# Reviewing a minibinder for bacterial lysine decarboxylase

An aspartate lying beside an arginine-rich loop is the landmark of this site on a bacterial lysine decarboxylase. Next to it are a patch of isoleucines and an accessible strand edge. The binder is a 64-residue miniprotein with a short strand and two helices. All structures and binding effects here are computed rather than measured, and they may be mistaken.

Target: MTQDTRRMIVSVIGDTRLREGDARRQLAFETGKCLVDAGFAVMTGGMGGVMDAALQGARSSSHWANGRCIAILPGSNPEAAQVSRHADLVIPTGLDHGRNLIVAQSDAVIAIGGGAGTLSEMALAWCHRRLVVALRCDGWSGRLADTRIDERERYPNIPNDRVFGADTGAEVAHLVTNQITRYTRRHSGIPS

Starting binder: MRQLIFTLEDFSDPSDAPSIFELIKEAVQIFDDNDDDDDDEVEEEIEELFERLRRRIRERRRRR

Predicted starting complex, target first:
């Protein structure tokens, strides 16, 4: 088996809009920062709310370097008003909801709150056999934390495979560091 | 604050998501391999990477 030694990329997903003072914004910021502190690159959908806060946190890490903050935009215009300014690699795709498939292809996916769009990304990441970690907060992340999305055995040699719950960004980074190398299977699509 | 912006203008097929992620992994690797190098040379290397993917996609579409 060939080992991939490239830097692992962790997606952070969640609410597109957050009220002023929402605790989920601080959770996203801390999560992004702690992931970069731990040596990961952070990828989001590049828009507002959780996506923006996670990139801002990742950018604030003392371990930040170019390539650590990645935005995969649904539209074609990187200058649109709602686009996060904190990414150092920006890929406008024009795929709208289709860009969620790219976000869910990452080495691990971290959910913070979120509605239907976040739920769909969590389900895609689960089907892709990725490590999924969910913050125990309001939204779909909290509803799925510490559960299985379905009864499928994704890895026979990983007992307690599930959406792992976490309360803090530091806990997320710890979980990812300890678990990510066990989640080795990749979904390559169905041949035409 | 420097942003590198790379558009995948020929992408409209969700089945390309694994290939796009591989390209992102390669781009991050180029940054890692050149962490203190000239930004313009890094940008050129990543641009060539994206152009190779665009060519592969255009070729696949011609076969359809």
């Amino acid at each position: 088996m060939t080992q991939d030694t490239r830097r692992m990329i962790v997606s952070v997903i969640g609410d597109t809009r957050l009220r002023e003072g929402d605790a989920r914004r601080q959770l996203a910021f801390e999560t992004g920062k702690c992931l970069v502190d731990a040596g990961f690159a952070v990828m989001t959908g590049g828009m507002g709310g959780v996506m923006d806060a996670a990139l801002q946190g990742a950018r604030s890490s003392s371990h930040w370097a170019n390539g650590r903050c990645i935005a995969i935009l649904p539209g074609s215009n990187p200058e649109a008003a709602q686009v996060s300014r904190h990414a150092d690699l920006v890929i406008p795709t024009g795929l709208d909801h289709g860009r969620n498939l790219i976000v869910a292809q990452s080495d691990a996916v971290i959910a913070i709150g979120g509605g239907a769009g976040t739920l769909s990304e969590m389900a895609l990441a689960w089907c892709h056999r990725r490590l999924v970690v969910a913050l125990r907060c309001d939204g779909w992340s909290g509803r799925l934390a510490d559960t299985r999305i379905d009864e499928r055995e994704r890895y026979p040699n990983i007992p307690n495979d599930r959406v792992f719950g976490a309360d803090t960004g530091a806990e997320v980074a710890h979980l990812v560091t300890n678990q990510i190398t066990r989640y080795t299977r990749r979904h390559s699509g169905i041949p035409s | 604050m420097r942003q590198l912006i790379f558009t995948l203008e020929d992408f409209s097929d969700p089945s390309d998501a694994p290939s796009i992620f591989e390209l992102i992994k390669e781009a991050v690797q180029i940054f890692d391999d050149n962490d203190d190098d000239d930004d313009d040379e890094v940008e050129e290397e990543i641009e060539e990477l994206f152009e190779r993917l665009r060519r592969r996609i255009r070729e696949r579409r011609r076969r359809r």

The binder's strand pairs with the target's D88 and V90, while its first helix crosses the isoleucine patch and reaches the charged loop. Each candidate makes two changes to the best design so far.

## T7V+P14S

The binder's T7 only grazes the target's P92, and P14, in the first helix, grazes the target's L101. After T7V+P14S, the binder is predicted to bind more loosely. V7 rests against P92 and S14 brushes the target's L95, G98 and L101, but the binder's K25 loses its links to the target's R7, I9 and D107. Removing the rigid proline may shift the helix, though neither change is tested alone.

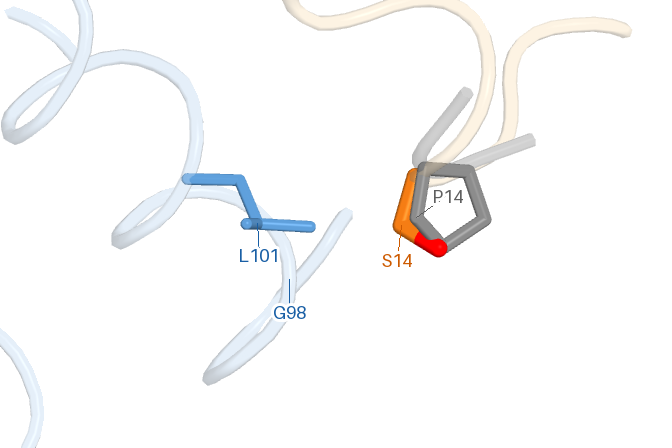
P14S near the target's G98 and L101, with the old side chain gray, the new one orange and target residues blue. The close-ups each come from a single predicted structure, whose polar contacts are dashed; the discussion ignores those that don't recur across predictions.

## K25R+D36K

The binder's K25, on the first helix, lies against the target's R6 and I9, hydrogen-bonds to the R7 backbone and forms a salt bridge with D107. Its loop residue D36 has no lasting contact. Predicted affinity with K25R+D36K is maintained. R25 keeps the hydrogen bond and salt bridge but approaches the target's like-charged R6 and R186, while K36 stays free. Either basic side chain seems able to serve D107.

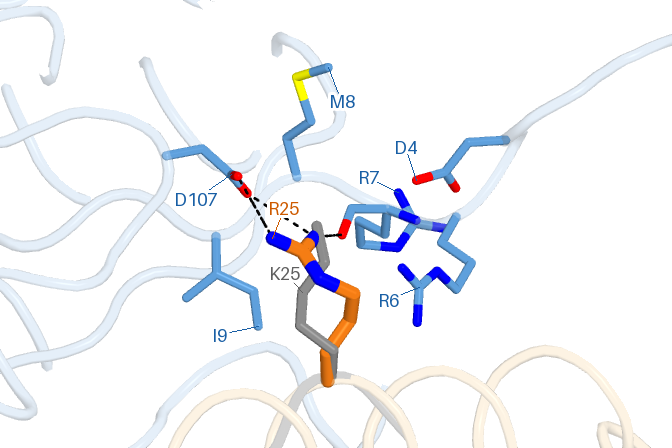
K25R with the target's R6, R7, I9 and D107.

## I5V+K25R

The binder's strand residue I5 sits against the target's P78 and P92, and K25 again starts from its salt bridge with D107. I5V+K25R is probably indistinguishable from the best design so far in modelled binding. V5 reaches both prolines and R25 behaves as before, although the binder's Q29 leaves the target's R6. The smaller branched side chain apparently covers the prolines well enough.

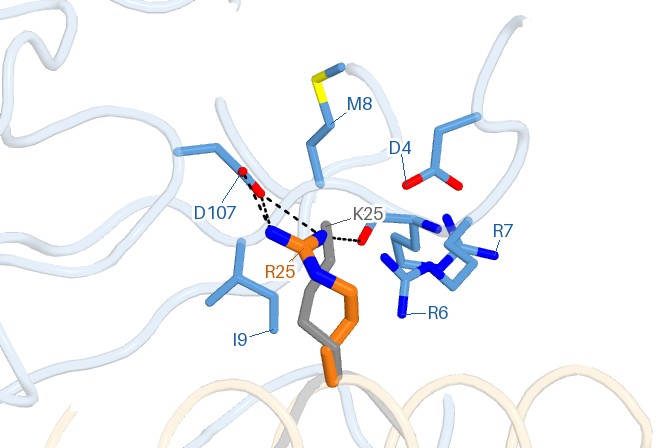
K25R, made together with I5V, near the target's R6, R7 and D107.

## I24K+D32N

On the binder's first helix, I24 nestles against the target's I70 and I91, and D32 forms salt bridges with the target's R7 and R68. The takeaway for I24K+D32N is that predicted binding deteriorates sharply. The binder has no reliable placement, so new contacts cannot be read. Burying a charge among isoleucines and neutralizing the arginines' partner could each be costly.

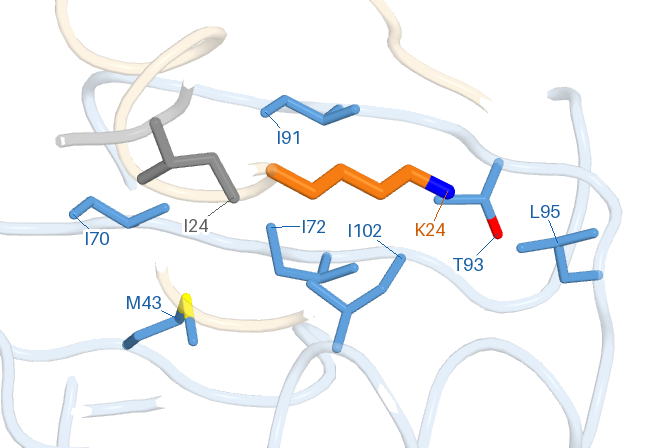
I24K laid onto the earlier design's pose, among the target's M43, I70, I72, I91 and I102.

## F11E+D32E

The binder's loop residue F11 skims the target's T93 and L95, while D32 pairs with the target's R7 and R68. F11E+D32E seems inconsequential for predicted binding. E11 makes no lasting contact. E32 keeps both salt bridges and leans on R7, which the binder's V28 no longer touches. The arginines appear to accept an acid of either length.

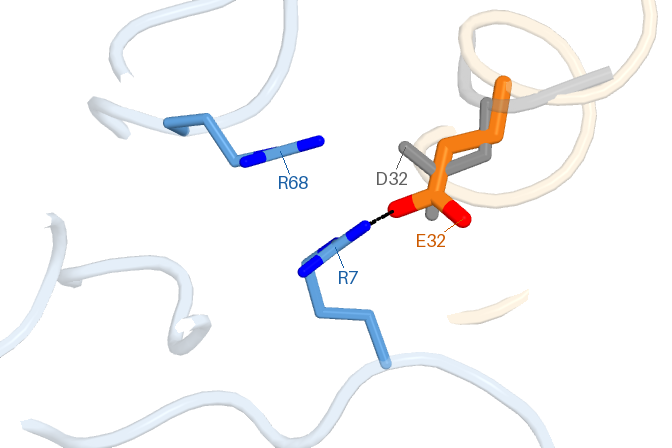
D32E with the target's R7 and R68.

## L4I+T7P

The binder's L4 makes backbone hydrogen bonds with the target's D88 and V90, and T7 lightly touches the target's P92. After L4I+T7P, the binder is expected to bind as before. I4 preserves the strand pairing and adds contact with the target's L89, and P7 settles against P92. These extra nonpolar contacts bring no evident gain.

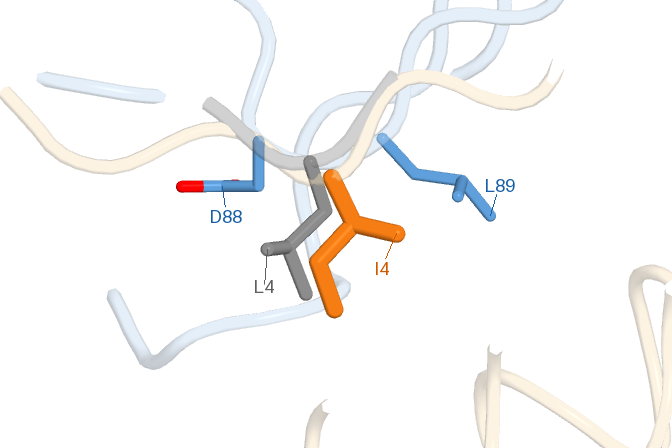
L4I beside the target's D88 and L89.

## Q3E+F6Y

Just before the binder's strand, Q3 hydrogen-bonds to the target's A87 backbone and touches V90. Within the strand, F6 contacts the target's L89 and pairs with the V90 backbone. Predicted affinity with Q3E+F6Y worsens.

Y6 keeps the old contacts, but E3 loses the hydrogen bond and lies against the target's D88. The binder's helix gains a contact with the target's I9 while losing links to Q105, R6 and R7. Glutamate lacks glutamine's hydrogen-bond donor and sits beside another acid, which may explain the result, though the tyrosine could contribute.

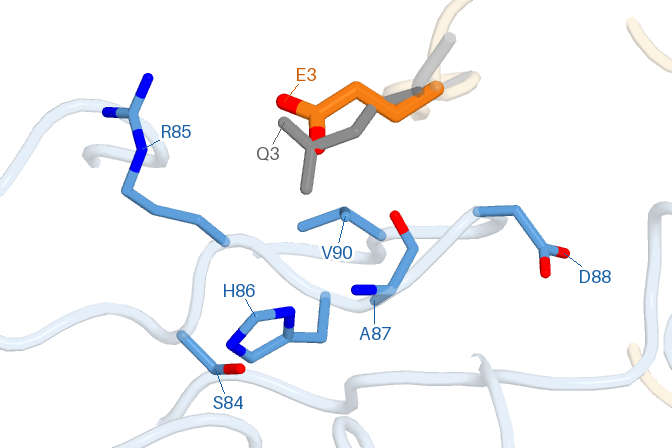
Q3E near the target's H86, A87, D88 and V90.

## R2M+F11M

The binder's loop residues R2 and F11 make only glancing contacts, R2 with the target's D88 and F11 with its T93 and L95. R2M+F11M probably matches the best design so far in modelled binding. M2 brushes the target's N66 and D88, and M11 has no steady partner. Neither original side chain appears essential.

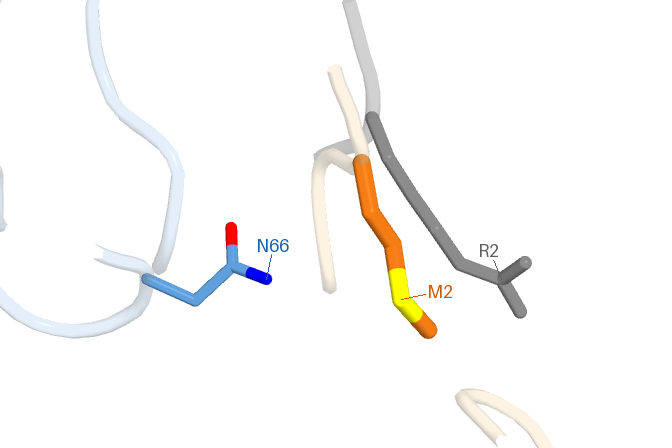
R2M near the target's N66.

## F6I+F31Y

The binder's F6 rests on the target's L89 and pairs with the V90 backbone. F31, late in the first helix, covers the target's N66 and G67. For F6I+F31Y, the takeaway is that predicted binding improves, and this candidate becomes the best design so far.

I6 keeps the backbone pairing but gives up L89, which the binder's L4 now touches. Y31 covers the same loop as F31. Isoleucine's preference for strands may help, as may a more polar ring beside a polar loop, but the credit cannot be divided.

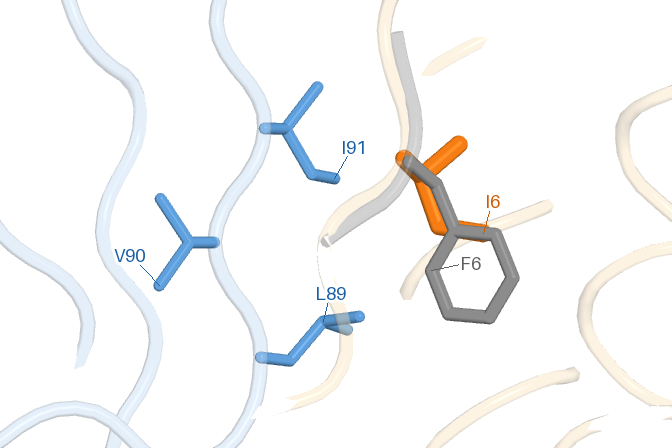
F6I alongside the target's L89, V90 and I91.

## S15F+F21Y

In the binder's first helix, S15 has no steady partner, whereas F21 fits against the target's I9, M43, Q105 and S106. S15F+F21Y appears to make no difference to predicted binding. F15 stays out of contact. Y21 keeps the ring's contacts and adds hydrogen bonds to the target's D107, both side chain and backbone. These may only repay the cost of taking the hydroxyl out of water.

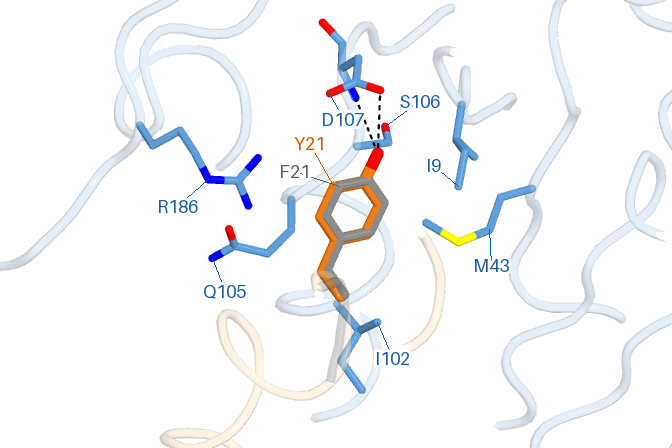
F21Y among the target's I9, M43, Q105, S106 and D107.

## S15T+F21Y

This candidate replaces the binder's unengaged S15 with threonine and again adds a hydroxyl to F21, in its pocket by the target's I9 and M43. After S15T+F21Y, modelled binding is much as before. T15 finds no partner, and Y21 makes the same bonds to the target's D107. The repeat suggests that both rings suit the pocket about equally.

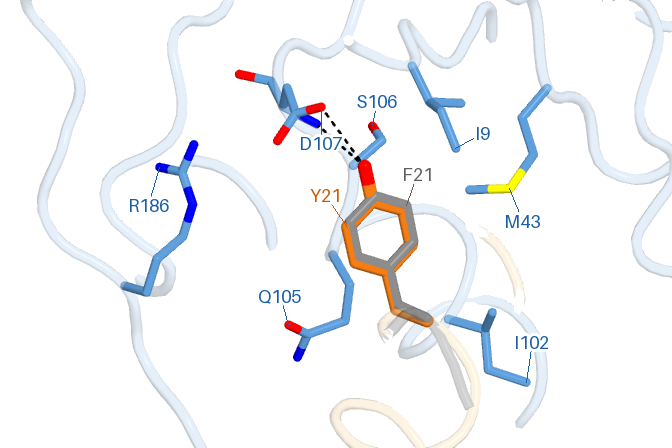
F21Y, made together with S15T, near the target's I9, M43 and D107.

## I5D+F21S

The binder's I5 covers the target's P78 and P92, and F21 occupies the pocket by the target's I9, M43, Q105 and S106. Predicted affinity with I5D+F21S drops. D5 retains only P78, and S21 merely brushes the target's I102 and Q105. Elsewhere the binder loses contacts with the target's A87 and R6, and its K25 nears like charges. Both changes strip away nonpolar surface, so either could be responsible.

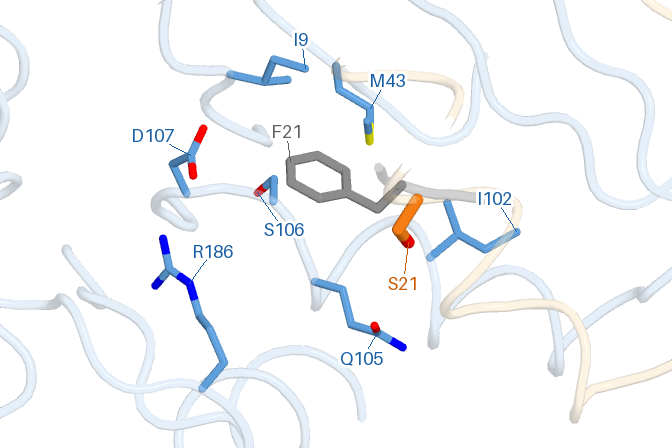
F21S with the target's I9, M43, I102, Q105 and S106.

## K25Y+Y31Q

The binder's K25 bonds to the target's D107 and R7 backbone, and Y31 lies over the target's N66 and G67. K25Y+Y31Q is probably looser than the best design so far, according to the prediction. Y25 touches the target's R6 and I9 but makes neither polar link, and Q31 reaches only N66. Since arginine is tolerated at position 25, the missing charge is a plausible cause, as is the missing ring at 31.

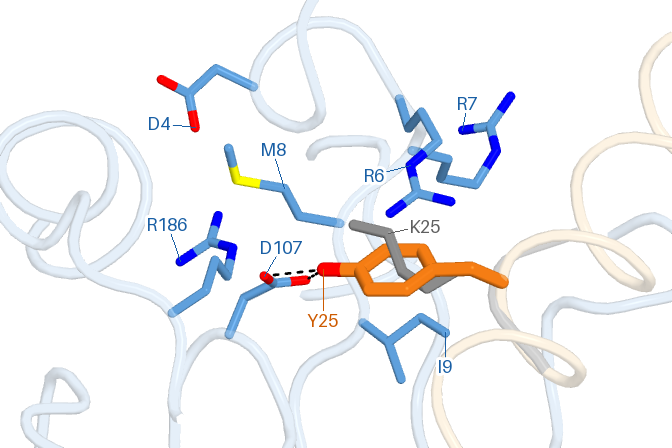
K25Y near the target's R6, R7, I9 and D107.

## R2G+F50M

The binder's R2 now grazes the target's R59 and D88, and F50, on the second helix, presses against the target's I91. The takeaway for R2G+F50M is a steep fall in predicted binding.

G2 still brushes D88, but M50 has no steady target contact. The binder's M1 leaves the target's R59, and its L8 loses a backbone hydrogen bond to the target's P92. The ring of F50 may both cover I91 and brace the binder's core. Glycine could also loosen the start of the chain, even though methionine is tolerated there.

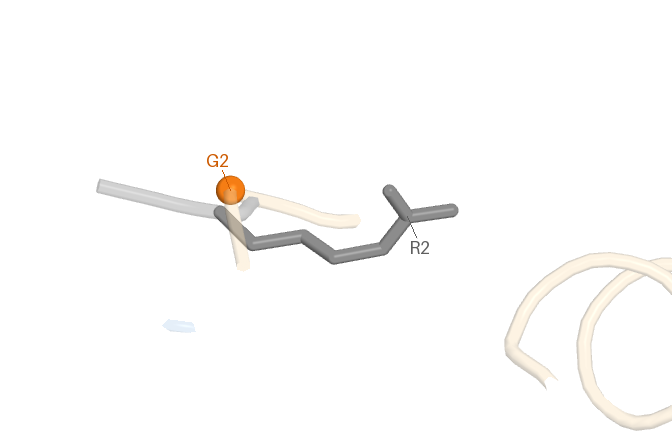
R2G, with no target residue close enough to be drawn.

## L4I+I24W

The binder's L4 pairs with the target's D88 and V90 and touches L89, while I24 sits against the target's I70 and I91. L4I+I24W seems strongly unfavorable to predicted binding. No dependable arrangement of the complex emerges. L4I is tolerated in an earlier candidate, so suspicion falls on tryptophan, which is probably too bulky for the space among the isoleucines.

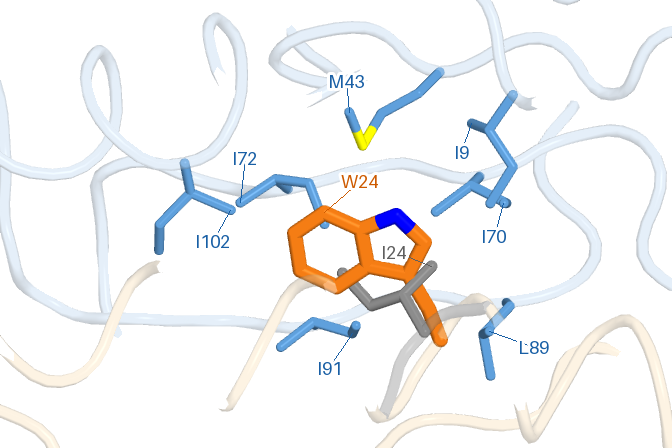
I24W with the target's I9, M43, I70, I72, I91 and I102.

## F11M+P18T

The binder's F11 just reaches the target's L95, and P18, in the first helix, lies against the target's Q105 and S188. After F11M+P18T, the binder is expected to bind about as tightly as before. M11 again has no lasting partner, and T18 trades the proline's contacts for a hydrogen bond to Q105. This polar edge seems to accept either arrangement.

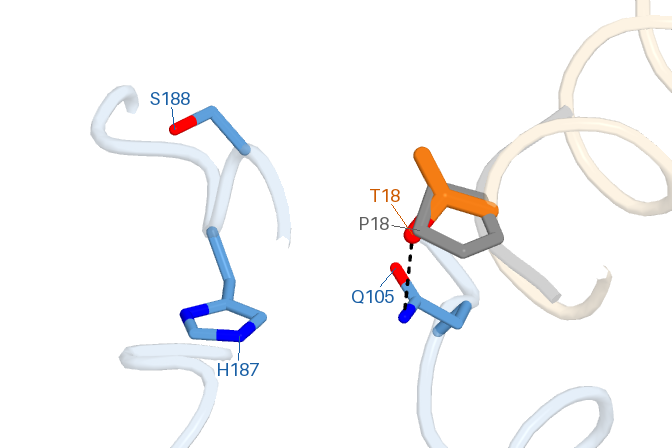
P18T near the target's Q105, H187 and S188.

## E9G+S12V

In the loop between the binder's strand and first helix, E9 has no steady contact and S12 skims the target's L95. Predicted affinity with E9G+S12V improves, making this the best design so far.

V12 rests against L95, and the binder's P14 now meets the target's G98. G9 remains unengaged, and the binder's L8 loses its backbone bond to the target's P92. Valine offers the leucine a nonpolar partner, and glycine may let the loop bend into place, but neither is tested alone.

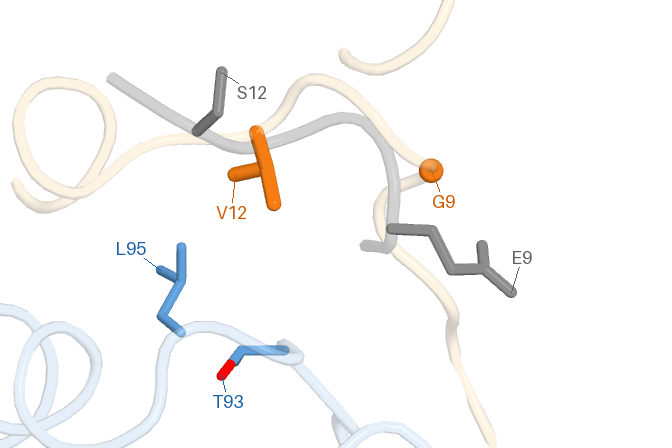
S12V and E9G near the target's T93 and L95.

## L4V+I6L

In the binder's strand, L4 pairs with the target's D88 and V90 and touches L89, and I6 pairs with V90. L4V+I6L is predicted to be looser than the best design so far. V4 and L6 keep all these contacts, and the binder's Y31 also reaches L89. The contacts do not explain the loss.

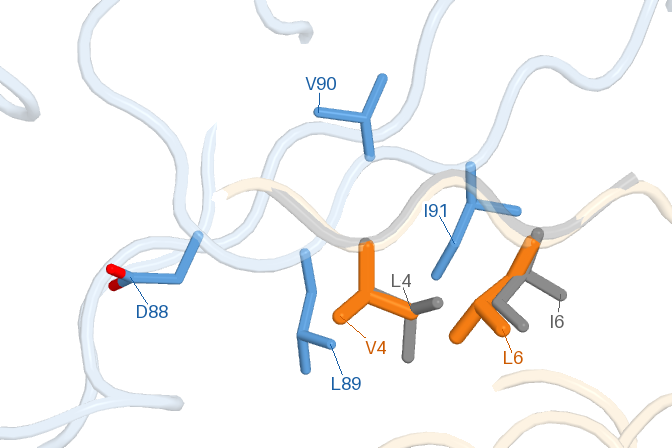
L4V and I6L along the target's D88, L89, V90 and I91.

## The resulting design

The best design overall carries F6I+F31Y and E9G+S12V. It is predicted to bind far better than the starting binder, with a confidently modelled interface.

Final binder: MRQLIITLGDFVDPSDAPSIFELIKEAVQIYDDNDDDDDDEVEEEIEELFERLRRRIRERRRRR

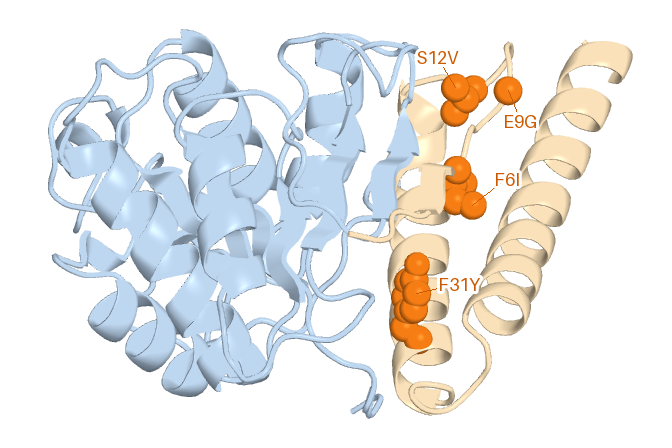
The whole final complex, with the target pale blue, the binder pale orange and the side chains that differ from the start as orange spheres.

## What this target wants

Because changes come in pairs, preferences at single positions are inferences. The predictions favor a binder strand paired with the target's D88 and V90, with leucine or isoleucine at position 4, isoleucine or valine at 5 over the target's prolines, and isoleucine at 6. Glutamine at 3 supplies a hydrogen bond to the target's A87.

On the nonpolar patch, they favor phenylalanine or tyrosine at binder position 21, isoleucine at 24 and phenylalanine at 50. At the charged edge, they favor lysine or arginine at 25 for the target's D107, and aspartate or glutamate at 32 for its R7 and R68. Tyrosine at 31 covers the target's N66 and G67, and valine at 12, accompanied by glycine at 9, meets its L95. Binder positions 11, 15 and 36 appear permissive.

Above all, the predictions argue against charge or bulk at binder position 24, and against combining glycine at 2 with loss of the ring at 50. They also discourage acids at 3 and 5, serine at 14 or 21, neutral residues at 25 and 32, and valine at 4 together with leucine at 6. Extra contacts alone are a poor guide, since several candidates gain them with no predicted benefit.